Student: The nanobody covers a patch of bacterial ribosome-binding factor A built from helix faces and neighboring loops. Positive charges dominate it, with some greasy side chains and an acidic spot among them. These are the two chains, numbered sequentially.

Target, ribosome-binding factor A: MSSNRVSKIESLLVTEISDIVRNELKDPRLEGVTITQARVSRDLSHAKVYVSALGGTEARDKALDVLRNLAGRIRGEFGRRAHLRVVPEIHFEPDEGIEAGMRVHELLRQLEQG
Starting nanobody: QVQLQESGGGLVQPGGSLRLSCSASGSDFPFYDMGWYRQALGKQRELVANIDIYGKTDYIDSVKGRFTISRDNAKNMVYLQMNSLKPEDTAVYFCNADDLRLYSPDDEGLYWGQGTQVTVSS

The two are predicted to dock like this:
């Protein structure tokens, strides 16, 4: 009987890292940041954590710089919460899919203003 | 180490409803991702519904809108409300507990019930 335990760990990463960013770090440069998904290796050594932000690609890229500088701290707090045997190294990446949707919304807003 | 016991299976006509229950032993229930799986004759066991430690649910497409998973951490119970049942839902339904704190590639921390038969037939 198989179970997709890796996807459950990916969901745990999204939930806990979202809470850490929002309620633990409280960094104003991370306002409007959303953790959208995670992908983790089977042995849990590495996790890619995908990020979007209100305000388009400039806001997202600034948020990514902040998150990357805080990755060690975020990993430490995640490890304390999750109690996993192996705590993955965290690599923050842009979520290109959600950013495309945000660009469409911004374009529509600009057209309404003329 | 955790013991899981399902109940609520049976024979029902198409369009009918059943509620499956699963009780779990011990004090660690709040740390388990809980789920319902099913295995139809001649098929492999498949996930039906999952509810994580935060109460977030996930369903396979064929049961969305008809099945609802829920949990009661105070009573160590997980439930599967099954409405609008179809003959295709006929299977043995298994309760699953997953202690992700014990994750390894070797399935440590996974626990299974004995299963309960659900039969949907005219």
């Amino acid at each position: 009987m198989s179970s997709n335990r890796v996807s459950k760990i990916e969901s745990l990463l999204v939930t806990e890292i979202s809470d850490i960013v929002r309620n633990e770090l409280k960094d104003p440069r991370l306002e409007g940041v959303t953790i959208t998904q995670a992908r983790v290796s089977r042995d849990l050594s590495h996790a890619k954590v995908y990020v979007s932000a209100l305000g388009g690609t400039e806001a997202r890229d600034k948020a990514l710089d902040v998150l990357r500088n805080l990755a060690g701290r975020i990993r430490g707090e995640f490890g304390r919460r999750a109690h996993l045997r192996v705590v993955p190294e965290i690599h923050f990446e842009p979520d290109e899919g959600i950013e495309a949707g945000m660009r469409v919304h911004e374009l529509l807003r600009q057209l309404e203003q003329g | 180490q955790v013991q899981l016991q399902e109940s609520g299976g049976g024979l029902v006509q198409p369009g009918g409803s059943l509620r499956l229950s699963c009780s779990a032993s011990g004090s660690d229930f709040p740390f388990y991702d809980m789920g319902w799986y099913r295995q139809a004759l001649g098929k492999q066991r498949e996930l039906v519904a999952n509810i994580d430690i935060y109460g977030k649910t996930d369903y396979i497409d064929s049961v969305k809108g008809r099945f609802t998973i829920s949990r009661d951490n105070a009573k160590n119970m997980v439930y599967l409300q099954m409405n609008s049942l179809k003959p295709e839902d006929t299977a043995v339904y298994f309760c699953n507990a997953d202690d992700l704190r014990l994750y390894s590639p070797d399935d440590e921390g996974l626990y299974w019930g004995q299963g309960t038969q659900v039969t949907v037939s005219s």

What holds them together at the outset?

Tutor: Every structure and binding effect we discuss is computed, not measured in a laboratory. In the starting model, binder D98 forms salt bridges with target R5 and K8, and binder E108 forms one with target R85. Binder Y54 covers target L12, T15 and E16, while binder Y103 lies over R5, V6, I9 and L44. CDR3 supplies most of the contacts.

Student: Take K56N with L102G. K56, in CDR2, has no steady target contact, and L102, in CDR3, only grazes target R5. What happens?

Tutor: This candidate underperforms the parent sequence by a wide margin in silico, so the parent stays. The model finds no reliable placement for it, leaving no new contacts to read. The old contacts are too slight to explain the loss; glycine's extra flexibility at 102 is one possibility.

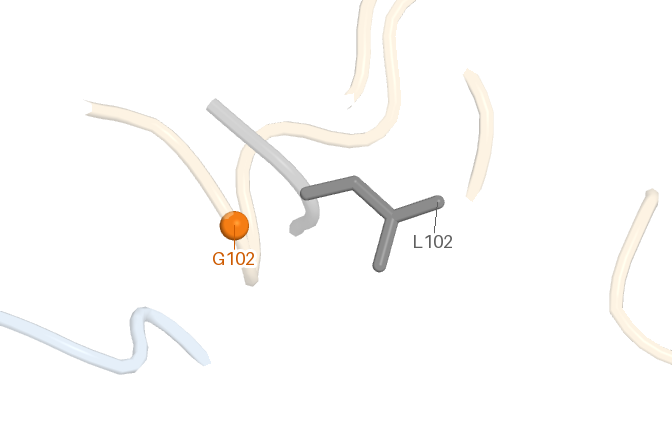
L102G in close-up, with the old side chain gray and the new one orange; target residues are blue in these views, but none lies close enough to be drawn here. Each close-up shows one of several predicted models, with close polar atoms joined by dashes; the description keeps to bonds found in a majority of the models.

Student: Next, N50Q and Y103F. N50, in CDR2, brushes target K8. Y103, in CDR3, covers R5, V6, I9 and L44, and its side chain hydrogen-bonds to the backbone of R42.

Tutor: In silico, the pair underperforms, and the parent sequence is kept. F103 still covers the same four residues and adds M1, but its bond to R42 is gone, probably because phenylalanine has no hydroxyl. Q50 and the binder's Y37 each gain a hydrogen bond to target N4. Elsewhere, Y54 loses L12 and its bond to E16, and P105 trades its backbone bond to R42 for contact with L44. The share owed to each edit is unresolved.

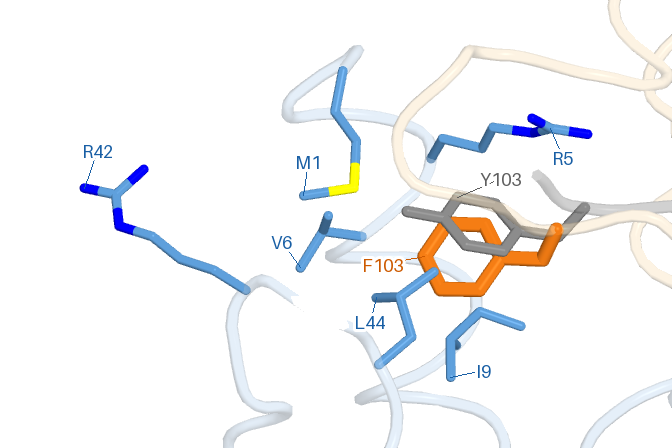
Y103F beside target residues M1, R5, V6, I9, R42 and L44.

Student: What about Y54I plus G109S? Y54, in CDR2, lies against L12, T15 and E16 and hydrogen-bonds to E16. G109, in CDR3, skims R5.

Tutor: It underperforms heavily in silico, and the parent sequence remains. No trustworthy pose emerges. Isoleucine is greasy enough for L12 but cannot hydrogen-bond to E16 through its side chain, a likely handicap. G109S may contribute too.

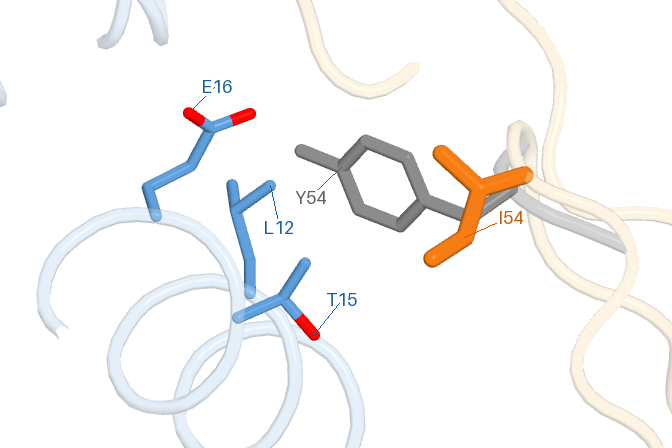
Y54I, laid onto the earlier design's pose, near target residues L12, T15 and E16.

Student: And Y54D with N96G? Y54 has the same contacts as before, and N96, in CDR3, just reaches K8.

Tutor: Again the candidate underperforms by a large amount in silico, so nothing carries forward. Its placement is too uncertain to give contacts. Aspartate brings a negative charge toward the like-charged E16 and gives up the ring, which plausibly hurts, though N96G changes alongside it.

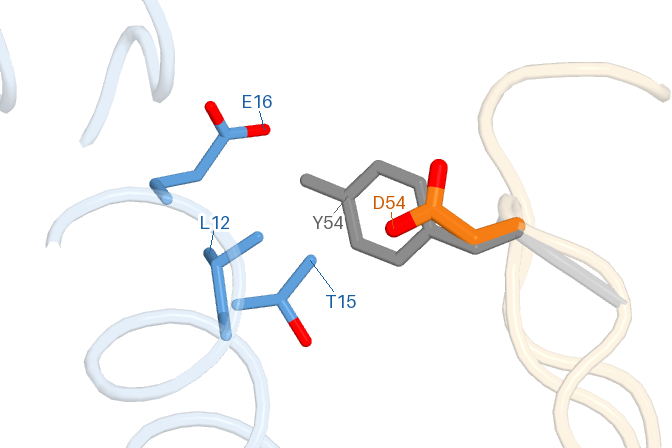
Y54D, laid onto the earlier design's pose, near target residues L12, T15 and E16.

Student: Now S104T and D107G, both in CDR3. Each old residue only grazes R5.

Tutor: This candidate outperforms the parent sequence in silico and becomes the new parent. T104 lightly touches R85 as well as R5, and G107 still grazes R5. Such small changes don't really explain the gain, nor do they show which edit matters.

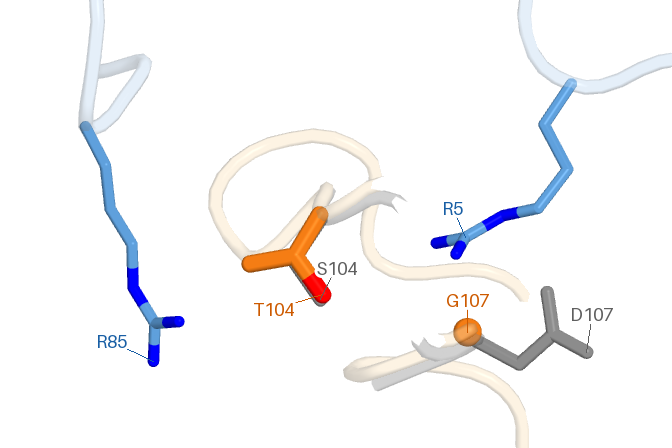
S104T and D107G beside target residues R5 and R85.

Student: With T104 and G107 in place, consider D98V and G109N. D98, in CDR3, packs against R5 and forms salt bridges with R5 and K8; G109 skims R5.

Tutor: The parent sequence survives, because this candidate underperforms it by a wide margin in silico. The binder can't be placed with confidence. Valine carries no charge to pair with R5 and K8, which probably matters, but G109N could share the blame.

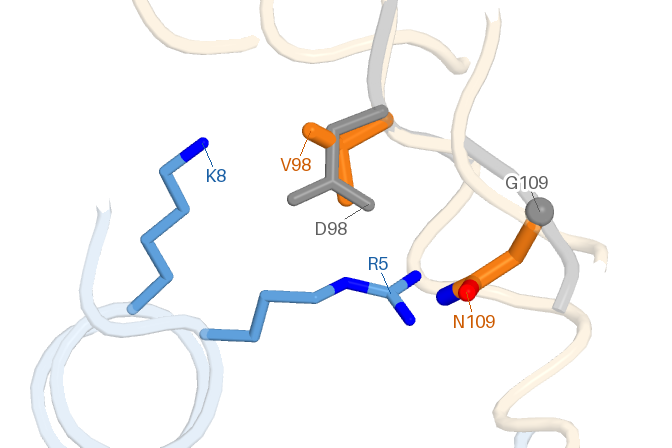
D98V and G109N, laid onto the earlier design's pose, near target residues R5 and K8.

Student: How does T104K with G109T fare? T104 lightly touches R5 and R85, and G109 touches R5 just as lightly.

Tutor: Far below the parent sequence: it underperforms badly in silico and is dropped. No dependable interface is modelled. Lysine puts a positive charge near two arginines, so repulsion is a reasonable suspicion, with G109T as a second suspect.

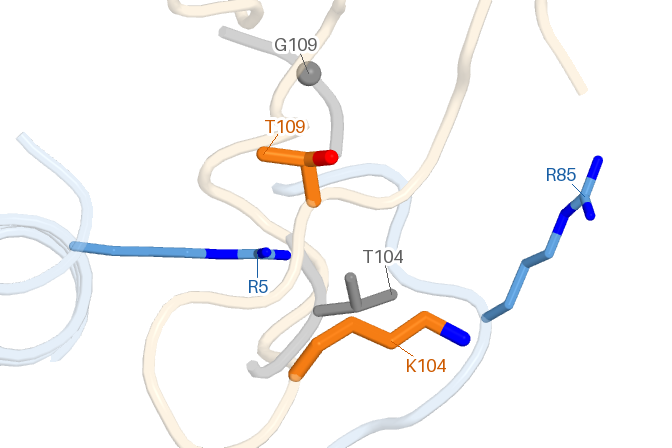
T104K and G109T beside target residues R5 and R85.

Student: Then D98L and L110F. D98 has its salt bridges to R5 and K8, and L110, also in CDR3, packs against R5.

Tutor: The computed result is another large drop; the candidate underperforms in silico, and the parent sequence holds. Its pose is unreliable. Leucine, like valine, lacks the negative charge that R5 and K8 would attract. L110F keeps a greasy side chain, but its own effect can't be separated.

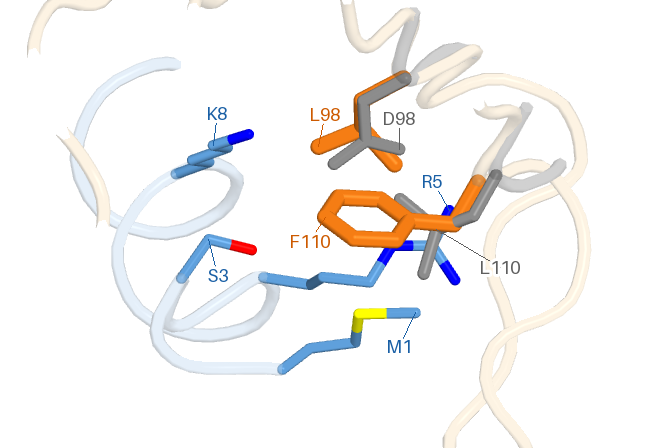
D98L and L110F, laid onto the earlier design's pose, near target residues M1, S3, R5 and K8.

Student: D98Y with L110S changes the same two positions, so the contacts at stake are the same. Does this version behave differently?

Tutor: No, it too underperforms in silico by a wide margin, leaving the parent sequence unchanged. The prediction offers no firm pose. Tyrosine is polar and can hydrogen-bond, but it doesn't replace aspartate's charge. L110S also gives up greasy surface, so the cause remains shared.

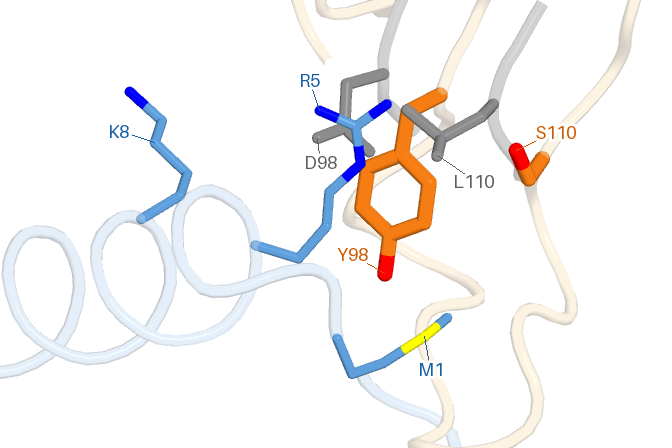
D98Y and L110S beside target residues M1, R5 and K8.

Student: Try Y103D and G107D. In the current parent, Y103 packs on R5, I9 and L44 and bonds to the backbone of R42 through its side chain. G107 barely meets R5.

Tutor: That pair underperforms severely in silico and isn't adopted. The modelled complex loses its definition. Aspartate is small and charged, so it likely makes a poor substitute for an aromatic ring against I9 and L44. G107D may add to the damage.

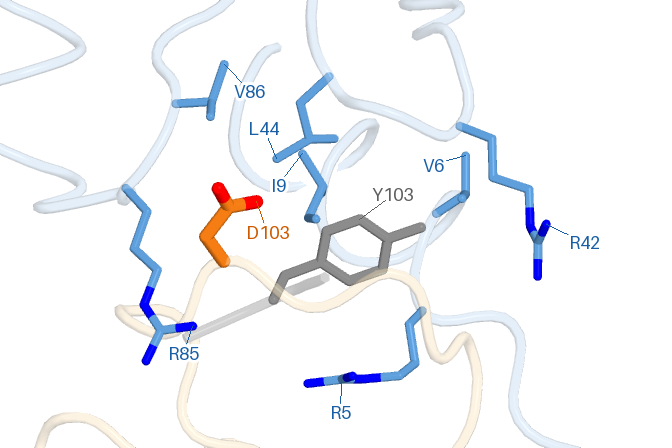
Y103D, laid onto the earlier design's pose, near target residues R5, V6, I9, R42, L44, R85 and V86.

Student: What of D33Q plus E108D? D33, in CDR1, rests on K8. E108, in CDR3, has a backbone hydrogen bond to R5 and a salt bridge with R85.

Tutor: Here the candidate outperforms the parent sequence in silico, and both edits are carried forward. Q33 still rests on K8, and D108 keeps both the backbone bond and the salt bridge. T104 now packs more fully on R85. The contacts show that both replacements are tolerated, but they don't say which brings the gain.

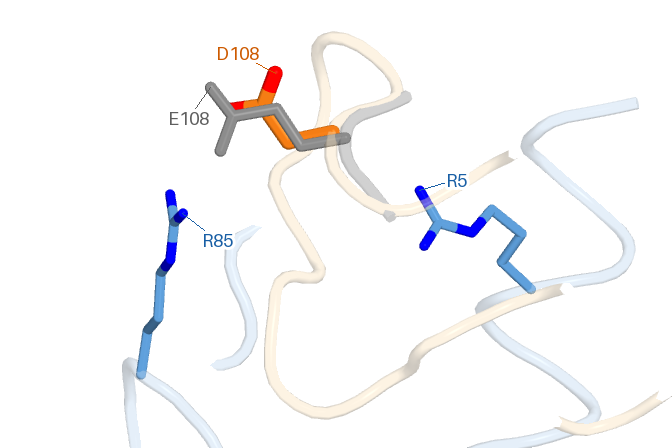
E108D beside target residues R5 and R85.

Student: Building on Q33 and D108, look at P105E with G109Q. P105, in CDR3, packs on R42 and D43 and makes a backbone hydrogen bond to R42; G109 still only grazes R5.

Tutor: A steep decline follows: it underperforms in silico, and the parent sequence stands. No pose is credible enough to interpret. Glutamate may be repelled by D43, though G109Q is a confounder.

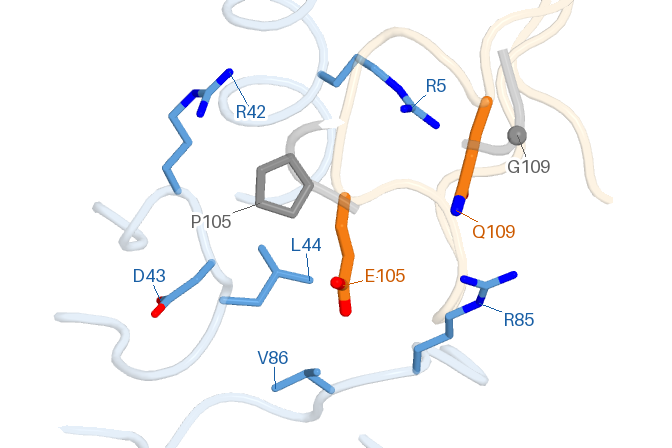
P105E and G109Q, laid onto the earlier design's pose, near target residues R5, R42, D43, L44, R85 and V86.

Student: Y54I returns, now with G109R. Y54 currently packs on L12 and T15 and hydrogen-bonds to E16, while G109 has its faint contact with R5.

Tutor: The newer parent sequence doesn't rescue it; the candidate underperforms by a wide margin in silico. Again the binder has no settled position. The lost hydrogen-bonding side chain remains a plausible cause, but arginine at 109 would also sit near the like-charged R5.

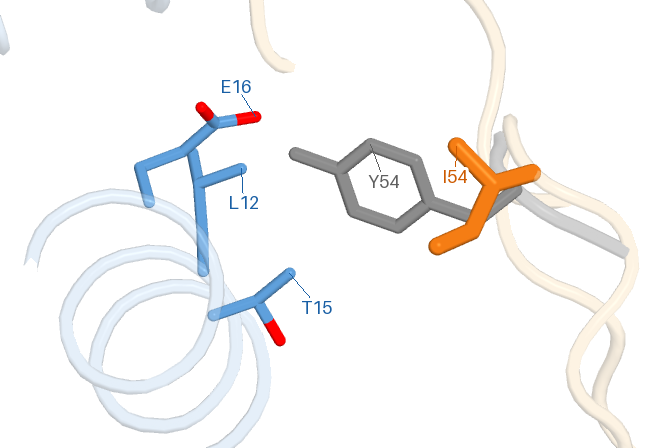
Y54I, laid onto the earlier design's pose, near target residues L12, T15 and E16.

Student: Next come Q33Y and L102E. Q33 rests on K8, and L102 now packs on R85.

Tutor: The pair outperforms in silico and replaces the parent sequence. Y33 still packs on K8, and E102 makes a backbone hydrogen bond to R85. D108 loses its salt bridge with R85, so the change isn't all gain. Tyrosine's larger surface over K8 may help, but the two edits aren't isolated.

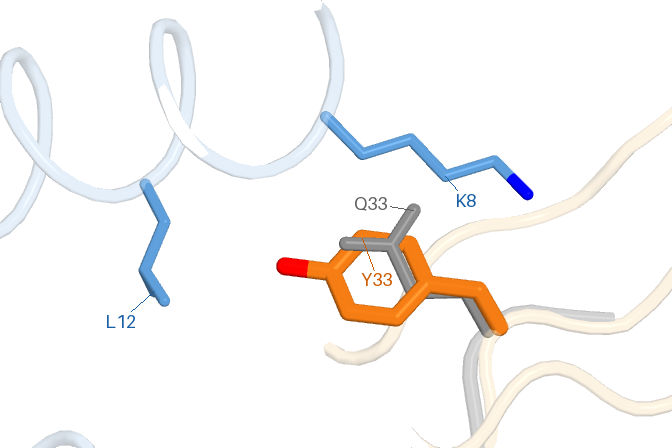
Q33Y beside target residues K8 and L12.

Student: With Y33 and E102 now in the parent, what does P105E plus L110D do? P105 has its backbone bond to R42 and packs on R42 and D43; L110 packs on R5.

Tutor: It underperforms drastically in silico, so the parent sequence is retained. The model can't settle the complex. P105E has now failed with two different partners, which fits repulsion from D43 but doesn't prove it. L110D also removes a greasy contact.

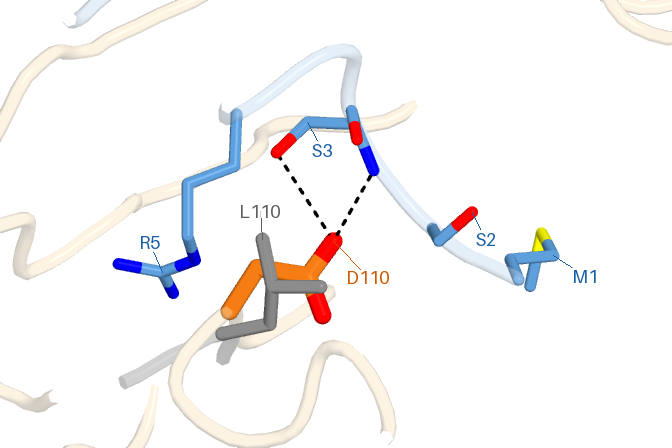
L110D beside target residues M1, S2, S3 and R5.

Student: Consider D99L and D108E, both in CDR3. D99 just touches R5, and D108 has a backbone hydrogen bond to R5.

Tutor: Computed binding slips: the candidate underperforms in silico, though a confident pose survives. The parent sequence stays. L99 still only touches R5, and E108 keeps the backbone bond. F31 gains contact with H83, but E102 and T104 both lose R85. Those losses probably matter, whichever edit causes them.

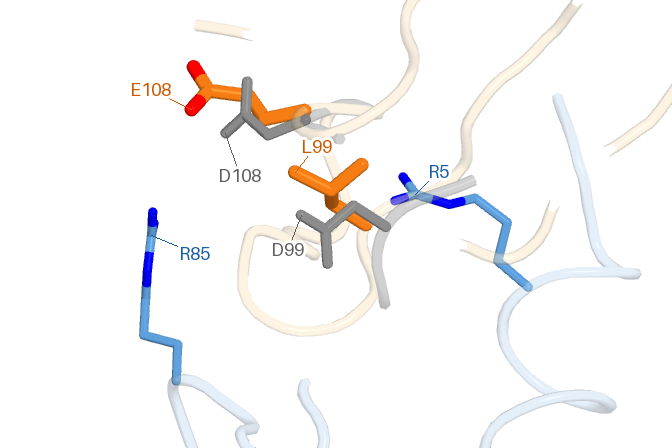
D99L and D108E beside target residues R5 and R85.

Student: And R101V with G107N? R101, in CDR3, packs against H83, while G107 scarcely contacts R5.

Tutor: By a wide margin, this one underperforms in silico, and it goes no further. No interface can be read with confidence. Valine is shorter than arginine and may not cover H83 as well, but G107N is an equally open suspect.

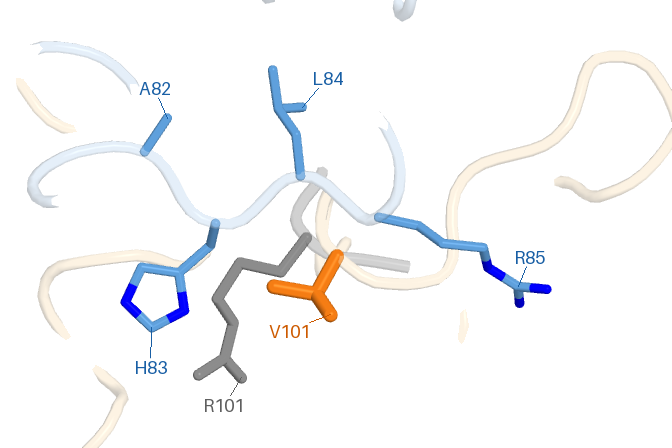
R101V beside target residues A82, H83, L84 and R85.

Student: How about Y33F and L100I? Y33 packs on K8; L100, in CDR3, packs on K8 and I9.

Tutor: The candidate underperforms in silico, and the parent sequence is unchanged. F33 and I100 keep the same partners, Y54 gains packing on E16, and P105 loses D43. These shifts don't clearly explain the result; the missing tyrosine hydroxyl may play a part.

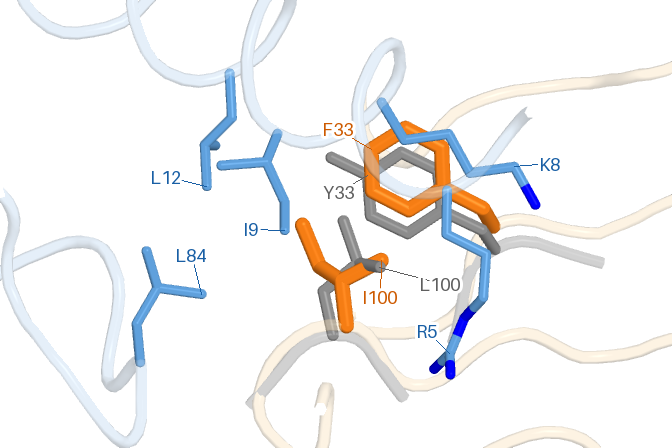
Y33F and L100I beside target residues R5, K8, I9, L12 and L84.

Student: Which design comes out on top, then?

Tutor: The one carrying Q33Y and L102E. Against the starting design, it has D33Y, L102E, S104T, D107G and E108D, and it outperforms that design by a wide margin in silico.

Final design: QVQLQESGGGLVQPGGSLRLSCSASGSDFPFYYMGWYRQALGKQRELVANIDIYGKTDYIDSVKGRFTISRDNAKNMVYLQMNSLKPEDTAVYFCNADDLREYTPDGDGLYWGQGTQVTVSS

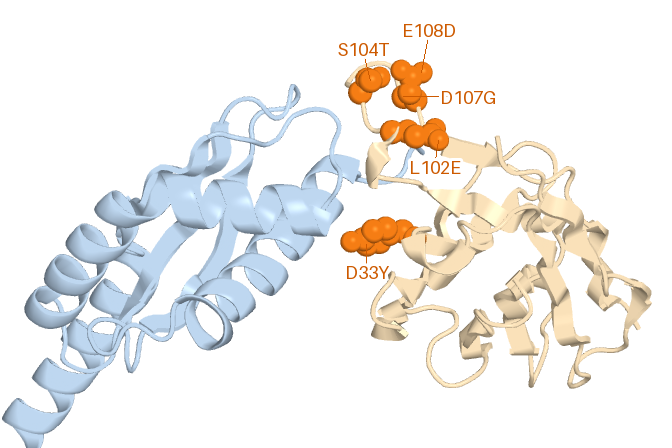
The whole final complex, with the target pale blue, the binder pale orange and the side chains that differ from the start shown as orange spheres.

Student: So what does this target want from a binder?

Tutor: The predictions favor a negative charge at binder 98, facing target R5 and K8: valine, leucine and tyrosine all do badly there, each with a second edit. They favor tyrosine at 54, for L12, T15 and E16, and at 103, for I9, L44 and the R42 backbone. Phenylalanine at 103 costs less than aspartate, though both come with partners.

Proline is favored at 105 and leucine at 110, where no replacement helps. At 33, tyrosine over K8 looks best so far. Near R85, the best design has E102, T104 and D108, while lysine at 104 is a poor prospect. Keeping R101 against H83 also seems prudent.

Glycine at 109 deserves caution: serine, asparagine, threonine, glutamine and arginine all accompany large losses, but never alone. Glycine at 107 likewise looks safer than aspartate or asparagine. Above all, avoid losing the acid at 98, placing an acid at 54 or 105, or adding positive charge beside the target's arginines. These are modelled preferences, and single edits would be needed to separate the paired effects.